# Fitting a minibinder to an Imm8 family immunity protein

The chemical problem at this site was a surface of mixed character, with exposed aliphatic and aromatic side chains set among lysines and acidic loops. A partner had to cover the nonpolar patches while accommodating the charges beside them. The target was an Imm8 family immunity protein from Neisseriaceae, and the binder was a 72-residue helical miniprotein. All structures and binding effects here came from computation, not experiment.

Target sequence: MKMILKKIYSLDIDEPLSTYLPNEPNNFFLSVKLLVGDDYGSDAADLFDMNICTPKWLLENCSGNLFPRGFLIMESYNFNILLDCINKLLFEIEADNWEVLAEKLNKFAIWEFDNYIIKEQDS

Starting binder: PRRMTVEEYERLREKLQALRRAIKEGDAEAAARVLAEMTDEELELVLRFRFRFRGLSEAQRRMFDEVVAAAQ

Predicted complex (target, then binder):
């Protein structure tokens, strides 16, 4: 079973990621959403969260210490490079079932069910 | 909980973009209408999922939090 990127978008911007142009390509931050499904032709997908930014942005905007899980650090904004990075990561992840695939991806991009706790119906 | 389809997520994305626009415009009634149109599954995702819109002022963020709380 393999993971396939179905959609990628950001709620931080009003245009598609493919046409987005930051004012400074080497100084940006975006939160992106990944819709990821299997290669078995199912319509099902899970949502993963990833922050993308540049070293210059980190230097100027982060004044403390950081455990940077869920971050992709890019030298500059480039949509095709972003897609290549994500697709390479997904290609390297293999498992027999979806939950194991999703837990592996969760080390790099935050899975919608990360730390999910089943509550009684009055939640 | 069942897994949503790409199409169901795309409909949620459209609602989230409308919600973002309403918040940025200061239109709490429009924001409340968007949340009222969400399914229970969509609203559960919004409440559980770990994001906030970026680029909101303090007042806009306060309005976002209030509108979401009222939708529970």
């Amino acid at each position: 079973m393999k993971m396939i990127l179905k959609k990628i978008y950001s709620l931080d911007i009003d245009e598609p990621l493919s046409t987005y142009l930051p004012n400074e390509p080497n100084n940006f931050f975006l939160s992106v959403k990944l819709l990821v499904g299997d290669d078995y032709g199912s319509d099902a997908a899970d949502l993963f969260d990833m922050n993308i930014c540049t070293p210059k942005w980190l230097l100027e905007n982060c004044s403390g210490n950081l455990f940077p899980r869920g971050f992709l650090i890019m030298e500059s904004y480039n949509f095709n490079i972003l897609l290549d990075c994500i697709n390479k990561l997904l290609f390297e992840i293999e498992a027999d079932n979806w939950e194991v695939l999703a837990e592996k991806l969760n080390k790099f991009a935050i899975w919608e069910f990360d730390n999910y706790i089943i509550k009684e119906q009055d939640s | 909980p069942r897994r949503m389809t790409v199409e169901e997520y795309e409909r949620l994305r459209e609602k989230l973009q409308a919600l973002r626009r309403a918040i940025k415009e200061g239109d709490a009634e429009a924001a409340a209408r968007v949340l009222a149109e969400m399914t229970d599954e969509e609203l559960e995702l919004v409440l559980r999922f770990r994001f906030r819109f970026r680029g909101l002022s303090e007042a806009q963020r306060r309005m976002f939090d209030e509108v979401v709380a009222a939708a529970q």

Each mutant was built from, and compared with, the best design so far, called the reference. Substitutions always refer to the binder, and target residues are identified as such.

## The N-terminal arm and the third helix

The first mutant combined Arg3Val, Leu45Lys and Phe53Trp. Arg3 had lain against target Ala44 and Trp98 and formed a salt bridge with target Asp46, while Leu45 touched target Glu112 and Phe53 covered target Leu11. Against the reference, this mutant was predicted to be much the weaker binder. It could not be placed reliably on the target. Valine has neither arginine's reach nor its charge, but any of the three substitutions could have been responsible.

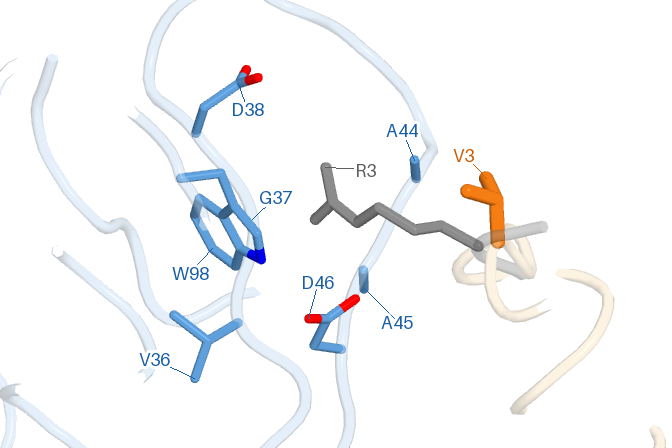
Arg3Val near target Ala44, Asp46 and Trp98, with the old side chain gray, the new one orange and target residues blue. Dashes in these pictures mark polar contacts in a single prediction; only those that persist from model to model count as bonds in the text.

Next came Leu45Met, Arg48His and Phe53Tyr. Beside Leu45, Arg48 had held target Glu112 by a salt bridge and a backbone hydrogen bond, and leaned on target Phe113. The mutant was predicted to bind less strongly than the reference. Tyr53 still covered target Leu11, but Met45 only grazed the glutamate, His48 made no lasting contact, and binder Phe49 left target Leu47 and Asp49. Short and mostly neutral, histidine was probably a poor stand-in for arginine.

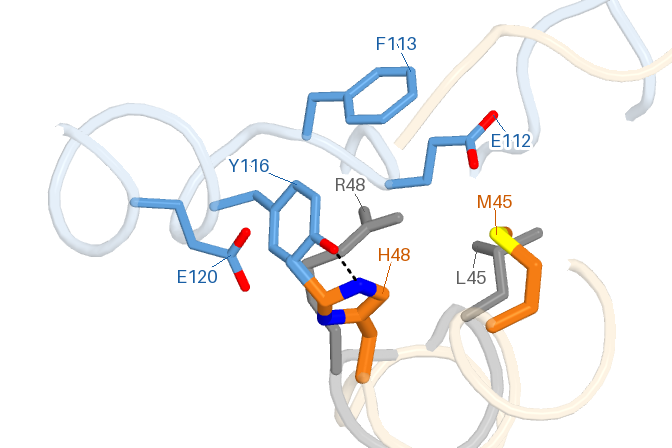
Arg48His and Leu45Met beside target Glu112, Phe113 and Tyr116.

Pro1Val, Glu10Asn, Arg13Tyr and Glu44Trp were made together. Pro1, Glu10 and Arg13 had touched target Tyr116, Lys7 and Tyr9 respectively, while Glu44 had no stable partner. This set impaired predicted binding, although every new side chain found a contact. Val1 reached target Phe113, Asn10 hydrogen-bonded to target Lys7, Tyr13 met target Tyr9 and Leu11, and Trp44 met target Phe113 and Tyr116. However, binder Arg48 lost its salt bridge and its contact with target Phe113, suggesting that the newcomers had displaced something more useful.

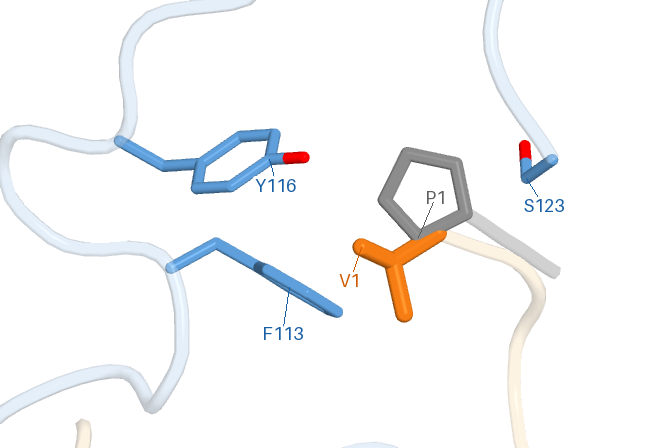
Pro1Val near target Phe113 and Tyr116.

## The target's Leu11 loop

Leu16Lys, Arg20Ala and Arg54Leu all faced one target loop. Leu16 had touched target Leu11, Arg20 had hydrogen-bonded to the backbone of target Leu11 and Asp12 and paired with target Asp14, and Arg54 had rested on target Asp12 and Phe29. The modelled interaction suffered badly, and no dependable complex emerged. Removing two cations from an acidic loop while putting a charge against its leucine plausibly spoiled the match.

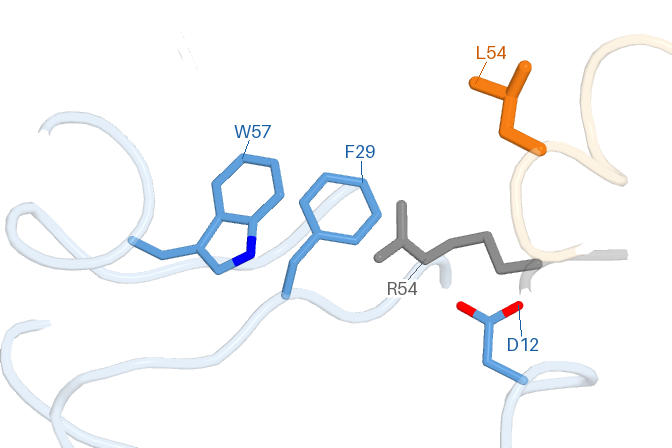
Arg54Leu, superposed on the reference pose, near target Asp12, Phe29 and Trp57.

Met4Leu was paired with Phe53Gly. Met4 had made a main-chain hydrogen bond with target Ala45, and Phe53 had covered target Leu11. Predicted affinity fell steeply. Leu4 kept the hydrogen bond, whereas Gly53 merely brushed target Leu11 and Asp12. The missing ring, perhaps with a floppier binder loop, was the likelier cause.

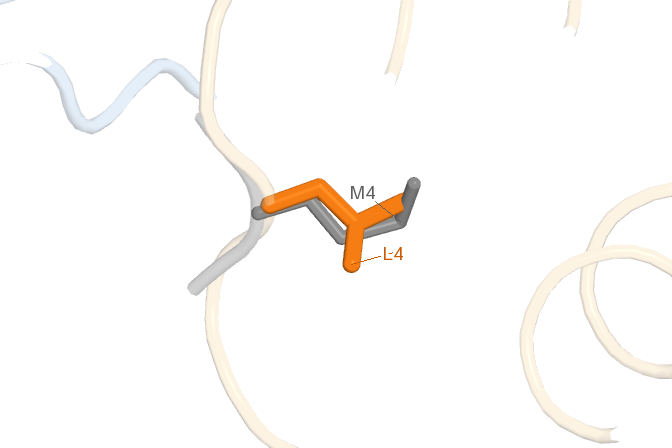
Met4Leu, with no target residue close enough to be drawn.

## The first helix and the aromatic loop

Tyr9His came with Leu45Ala. Binder Tyr9 had lain on target Leu35 and Leu47 and hydrogen-bonded to target Glu112, which Leu45 also touched. This mutant was predicted to be the stronger binder and became the reference. His9 kept both leucine contacts, settled against target Ala45 and hydrogen-bonded to its backbone. Ala45 of the binder made no lasting contact, and binder Val6 shifted from target Lys7 to Leu35. The smaller ring may have been better placed to bond to the target's main chain, though neither substitution was tested alone.

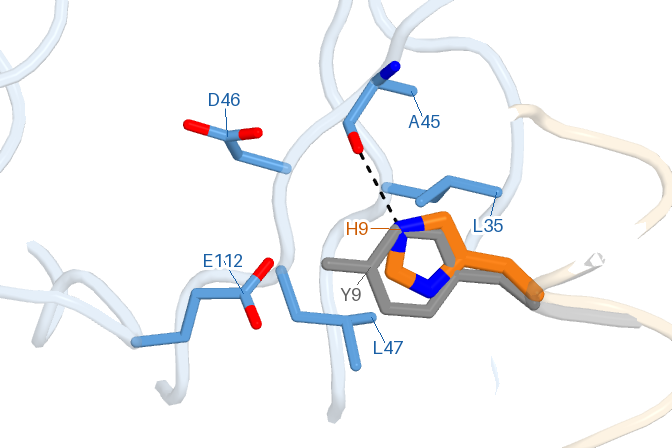
Tyr9His among target Leu35, Ala45, Leu47 and Glu112.

Glu10Met, Gln17Met and Arg20Lys followed. Glu10 had touched target Lys7, Gln17 had only skimmed target Leu11, and Arg20 had bonded to the loop around that leucine. The mutant was computed to bind more strongly, and all three substitutions were carried forward. Met10 spanned target Lys7 and Tyr9, and Met17 lay on target Leu11 and Asp14. Lys20 retained only the hydrogen bond to the target Leu11 backbone. Broader nonpolar coverage by the methionines probably outweighed the lost salt bridge.

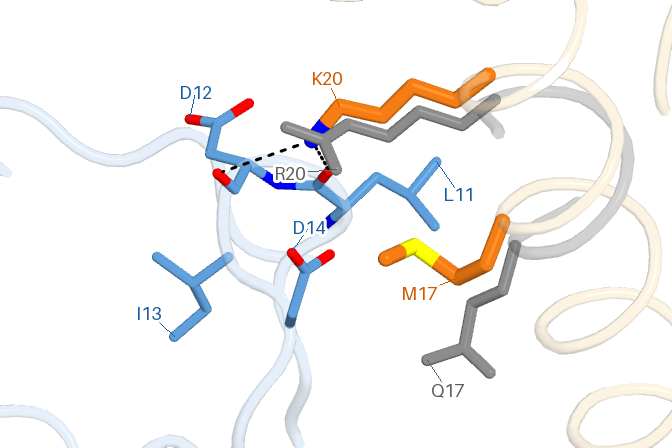
Arg20Lys and Gln17Met along target Leu11, Asp12, Ile13 and Asp14.

Phe51Val and Phe53His changed the binder's aromatic loop, where Phe51 had contacted target Leu11, Lys33 and Leu47, and Phe53 had shared that Leu11. The pair weakened predicted binding. Val51 no longer reached the target, His53 only grazed it, and binder Arg54 lost its contact and salt bridge with target Asp12. The large nonpolar rings had apparently both filled the space and positioned their neighbour.

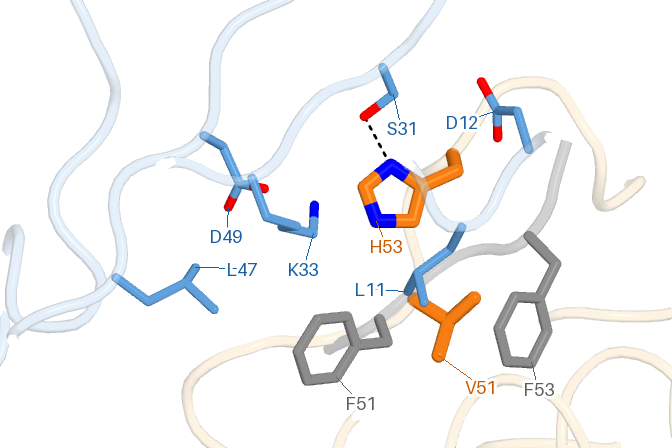
Phe51Val and Phe53His near target Leu11, Asp12, Lys33 and Leu47.

## The acidic edges of the site

Arg3Phe, His9Glu, Lys20Met and Arg54Lys ranged across the interface. The old residues had engaged target Asp46, the Ala45 backbone, the Leu11 backbone and Asp12, respectively. The predicted interaction suffered severely, and the binder could not be positioned with any certainty. Losing two cations and adding a carboxylate probably suited this acidic surface poorly, though the individual effects could not be separated.

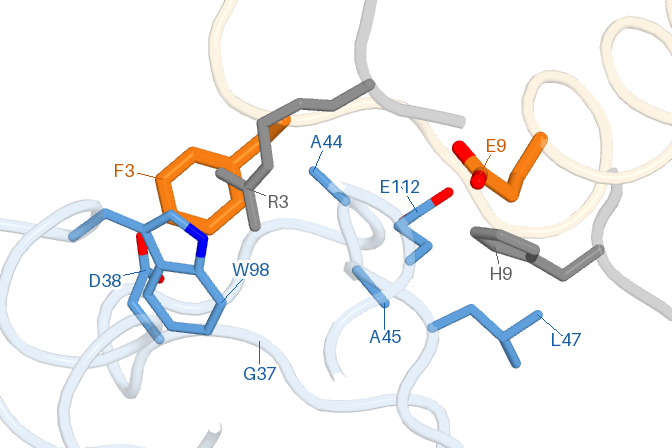
Arg3Phe and His9Glu near target Ala44, Ala45, Trp98 and Glu112.

Arg13Ala, Met17His and Arg52Phe came next. Arg13 had touched target Tyr9, Met17 had lain on target Leu11 and Asp14, and Arg52 had just brushed target Ser123. Computed affinity fell. Ala13 still met the tyrosine, His17 hydrogen-bonded to the target Ser10 backbone, and both His17 and Phe52 touched target Leu11. Binder Lys20 traded its backbone hydrogen bond for a salt bridge with target Asp12, while binder Arg48 and Phe49 each lost some contact. Crowding around the leucine may have disturbed the fit.

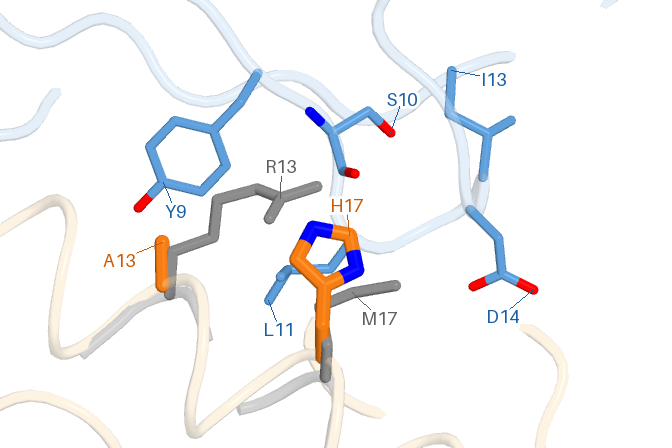
Met17His and Arg13Ala beside target Tyr9, Ser10 and Leu11.

Another mutant carried Arg2Trp, Lys20Gly, Arg48His and Arg54Phe. Arg2 had been free, Lys20 had bonded to the target Leu11 backbone, and Arg48 and Arg54 had paired with target Glu112 and Asp12. It was predicted to be a far weaker binder than the reference. Trp2 skimmed target Phe113, Gly20 lost contact, and His48 moved to target Tyr116. Phe54 stayed against target Asp12 and Phe29, adding a backbone hydrogen bond, but both salt bridges were gone. Rings seemingly could not make up for the lost charges.

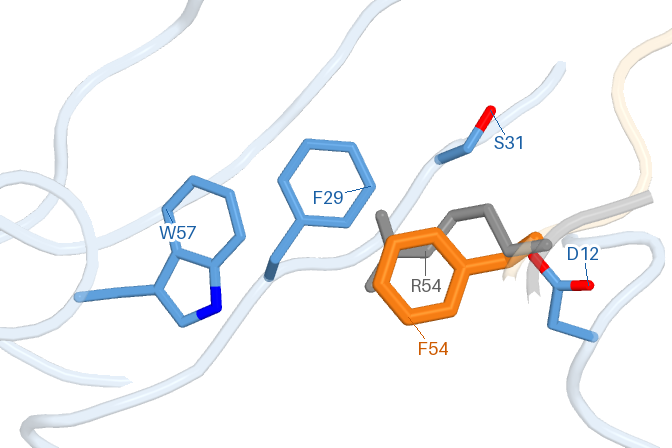
Arg54Phe near target Asp12, Phe29 and Trp57.

## The helical scaffold and its contact face

Leu19Val, Leu35Phe, Leu47His and Asp65Arg altered binder residues that had no persistent contact with the target. The mutant was predicted to bind more strongly and became the reference. None of the new side chains engaged the target either, so the contacts did not explain the gain. An effect on the binder's fold or net charge was possible.

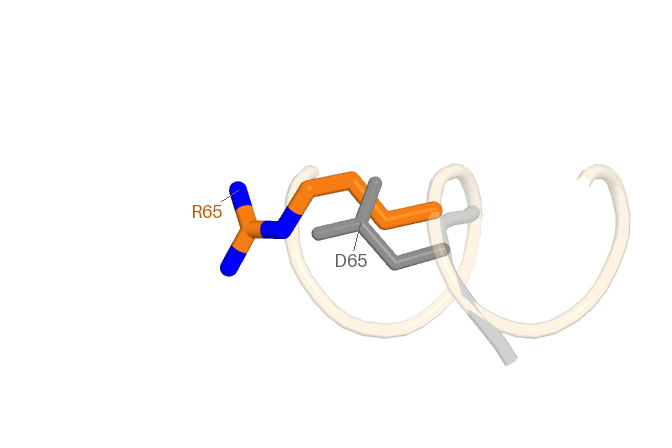
Asp65Arg, with no target residue near enough to be shown.

Arg3Ser was combined with Leu16Asn. Arg3 had still joined target Ala44, Asp46 and Trp98, and Leu16 had rested on target Leu11. These substitutions impaired modelled binding. Ser3 hydrogen-bonded to the aspartate but gave up the salt bridge and the packing. Asn16 stayed against the leucine, while binder Met10, Phe49 and Phe51 each lost a contact. Small polar groups probably covered these nonpolar surfaces less well.

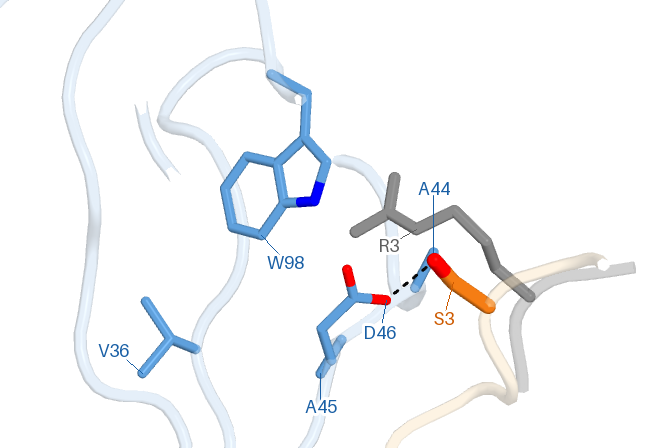
Arg3Ser near target Ala44, Asp46 and Trp98.

Arg13Ala then returned with Lys24Leu and Phe64Tyr. Of the old residues, only Arg13 had a regular partner, target Tyr9. The predicted interaction benefited, and this mutant became the reference. Ala13 kept the tyrosine contact, Leu24 and Tyr64 stayed off the target, and binder Val6 lost touch with target Lys7. No new contact accounted for the gain. Since Ala13 had also appeared in a mutant predicted to be weaker, it was best read as tolerated.

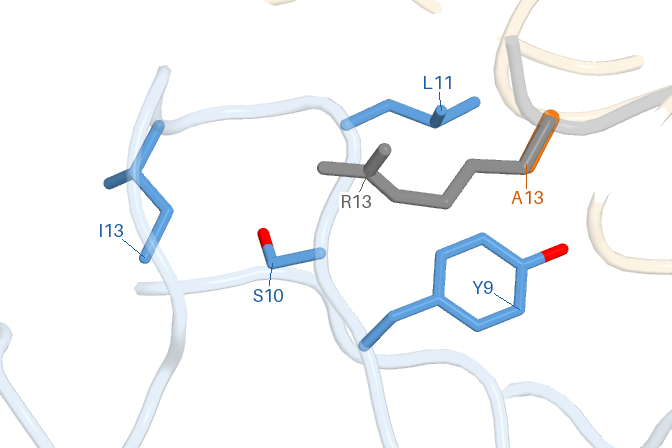
Arg13Ala beside target Tyr9 and Leu11.

## The target's Lys33 and Leu11 surfaces

Arg3Phe and Lys20Leu, at the target Asp46 and Leu11 contacts, were joined by Phe49Leu. Phe49 had spread over target Lys33, Leu47, Asp49 and Glu112. Predicted affinity dropped sharply, and the binder shifted on the target. Phe3 moved to target Phe113, Leu20 hardly reached target Leu11, and Leu49 kept only target Leu47. Binder Phe51 and Phe53 also lost contacts, and a new salt bridge from binder Arg21 to target Asp14 did not compensate. Several anchors had probably been released at once.

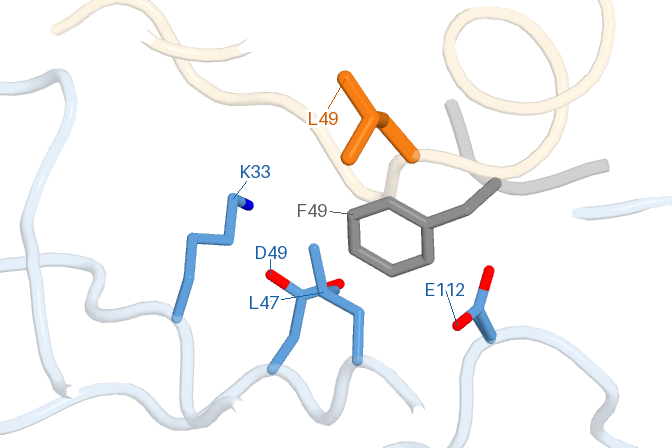
Phe49Leu among target Lys33, Leu47, Asp49 and Glu112.

Met17Asn and Phe53Asp replaced two residues that had lain on target Leu11. This mutant was expected to be much the weaker binder. Asn17 still touched the leucine, but Asp53 sat close to target Asp12, where the like charges presumably repelled. Binder Leu16 left target Leu11, and binder Phe49 moved onto it from target Asp49 and Glu112.

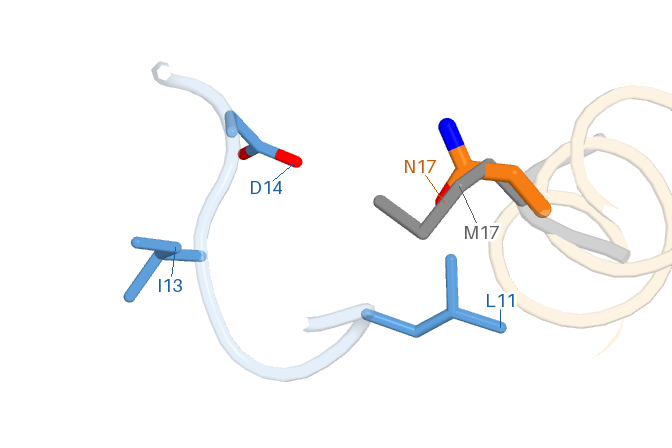
Met17Asn near target Leu11, Ile13 and Asp14.

Met4Phe, Phe49Tyr and Phe53Trp enlarged the residues at the target Ala45 backbone, the Lys33 patch and Leu11, respectively. The mutant was predicted to bind less strongly than the reference. Phe4 preserved the main-chain hydrogen bond. Tyr49 hydrogen-bonded to target Tyr9 and kept target Lys33 and Leu47, but left target Asp49 and Glu112. Trp53 only grazed the leucine, and binder Phe51 came off target Lys33 and Leu47. The cluster of rings seemed to have little tolerance for extra bulk.

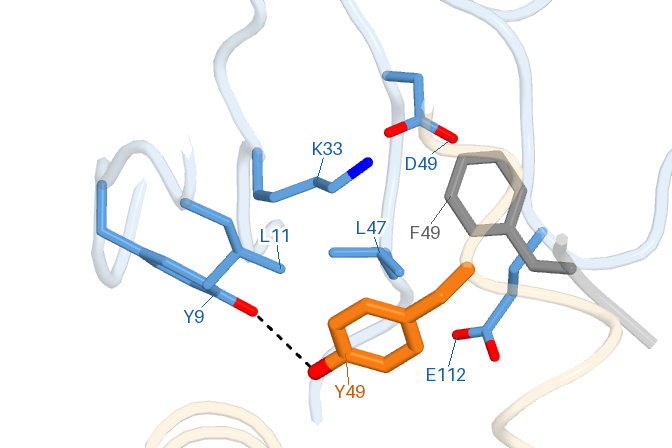
Phe49Tyr near target Tyr9, Lys33, Leu47 and Asp49.

## What the target asked of a binder

The best design was the reference established by Arg13Ala, Lys24Leu and Phe64Tyr. It was predicted to bind far better than the start, with a confidently modelled interface.

Final binder: PRRMTVEEHMRLAEKLMAVKRAILEGDAEAAARVFAEMTDEELEAVHRFRFRFRGLSEAQRRMYREVVAAAQ

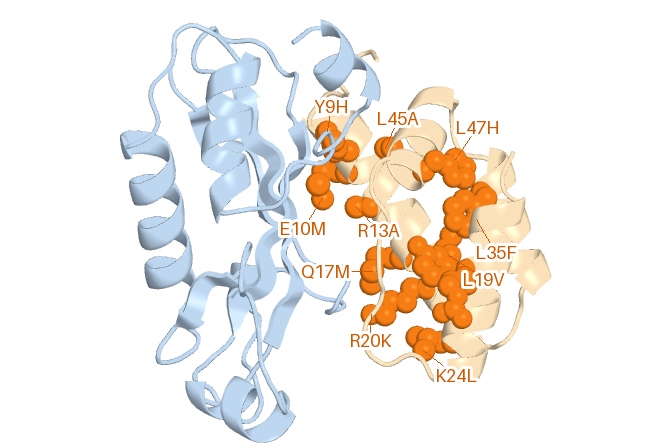
The final complex, with the target pale blue, the binder pale orange and side chains that differ from the start as orange spheres.

The predictions favored a nonpolar centre, with binder Phe49, Phe51 and Phe53 spread across target Leu47, Lys33 and Leu11. Leu16 and Met17 of the binder completed the cover of that Leu11, and Met10 lay over target Lys7 and Tyr9. At binder position 9 they favored histidine, bonded to the target Ala45 backbone, beside the main-chain hydrogen bonds from binder residues 4 and 6.

Around the edge they favored long cations: binder Arg3 at target Asp46 and Trp98, Arg48 at target Glu112, Arg54 at target Asp12 and Phe29, and Lys20 at the target Leu11 backbone. Binder positions 13 and 45 could be as small as alanine.

Although substitutions were always tested in groups, the predictions argued against neutralizing those cations, resizing or polarizing the three phenylalanines, placing carboxylates near the target's acidic loops, and adding bulky rings that gained contacts at their neighbours' expense.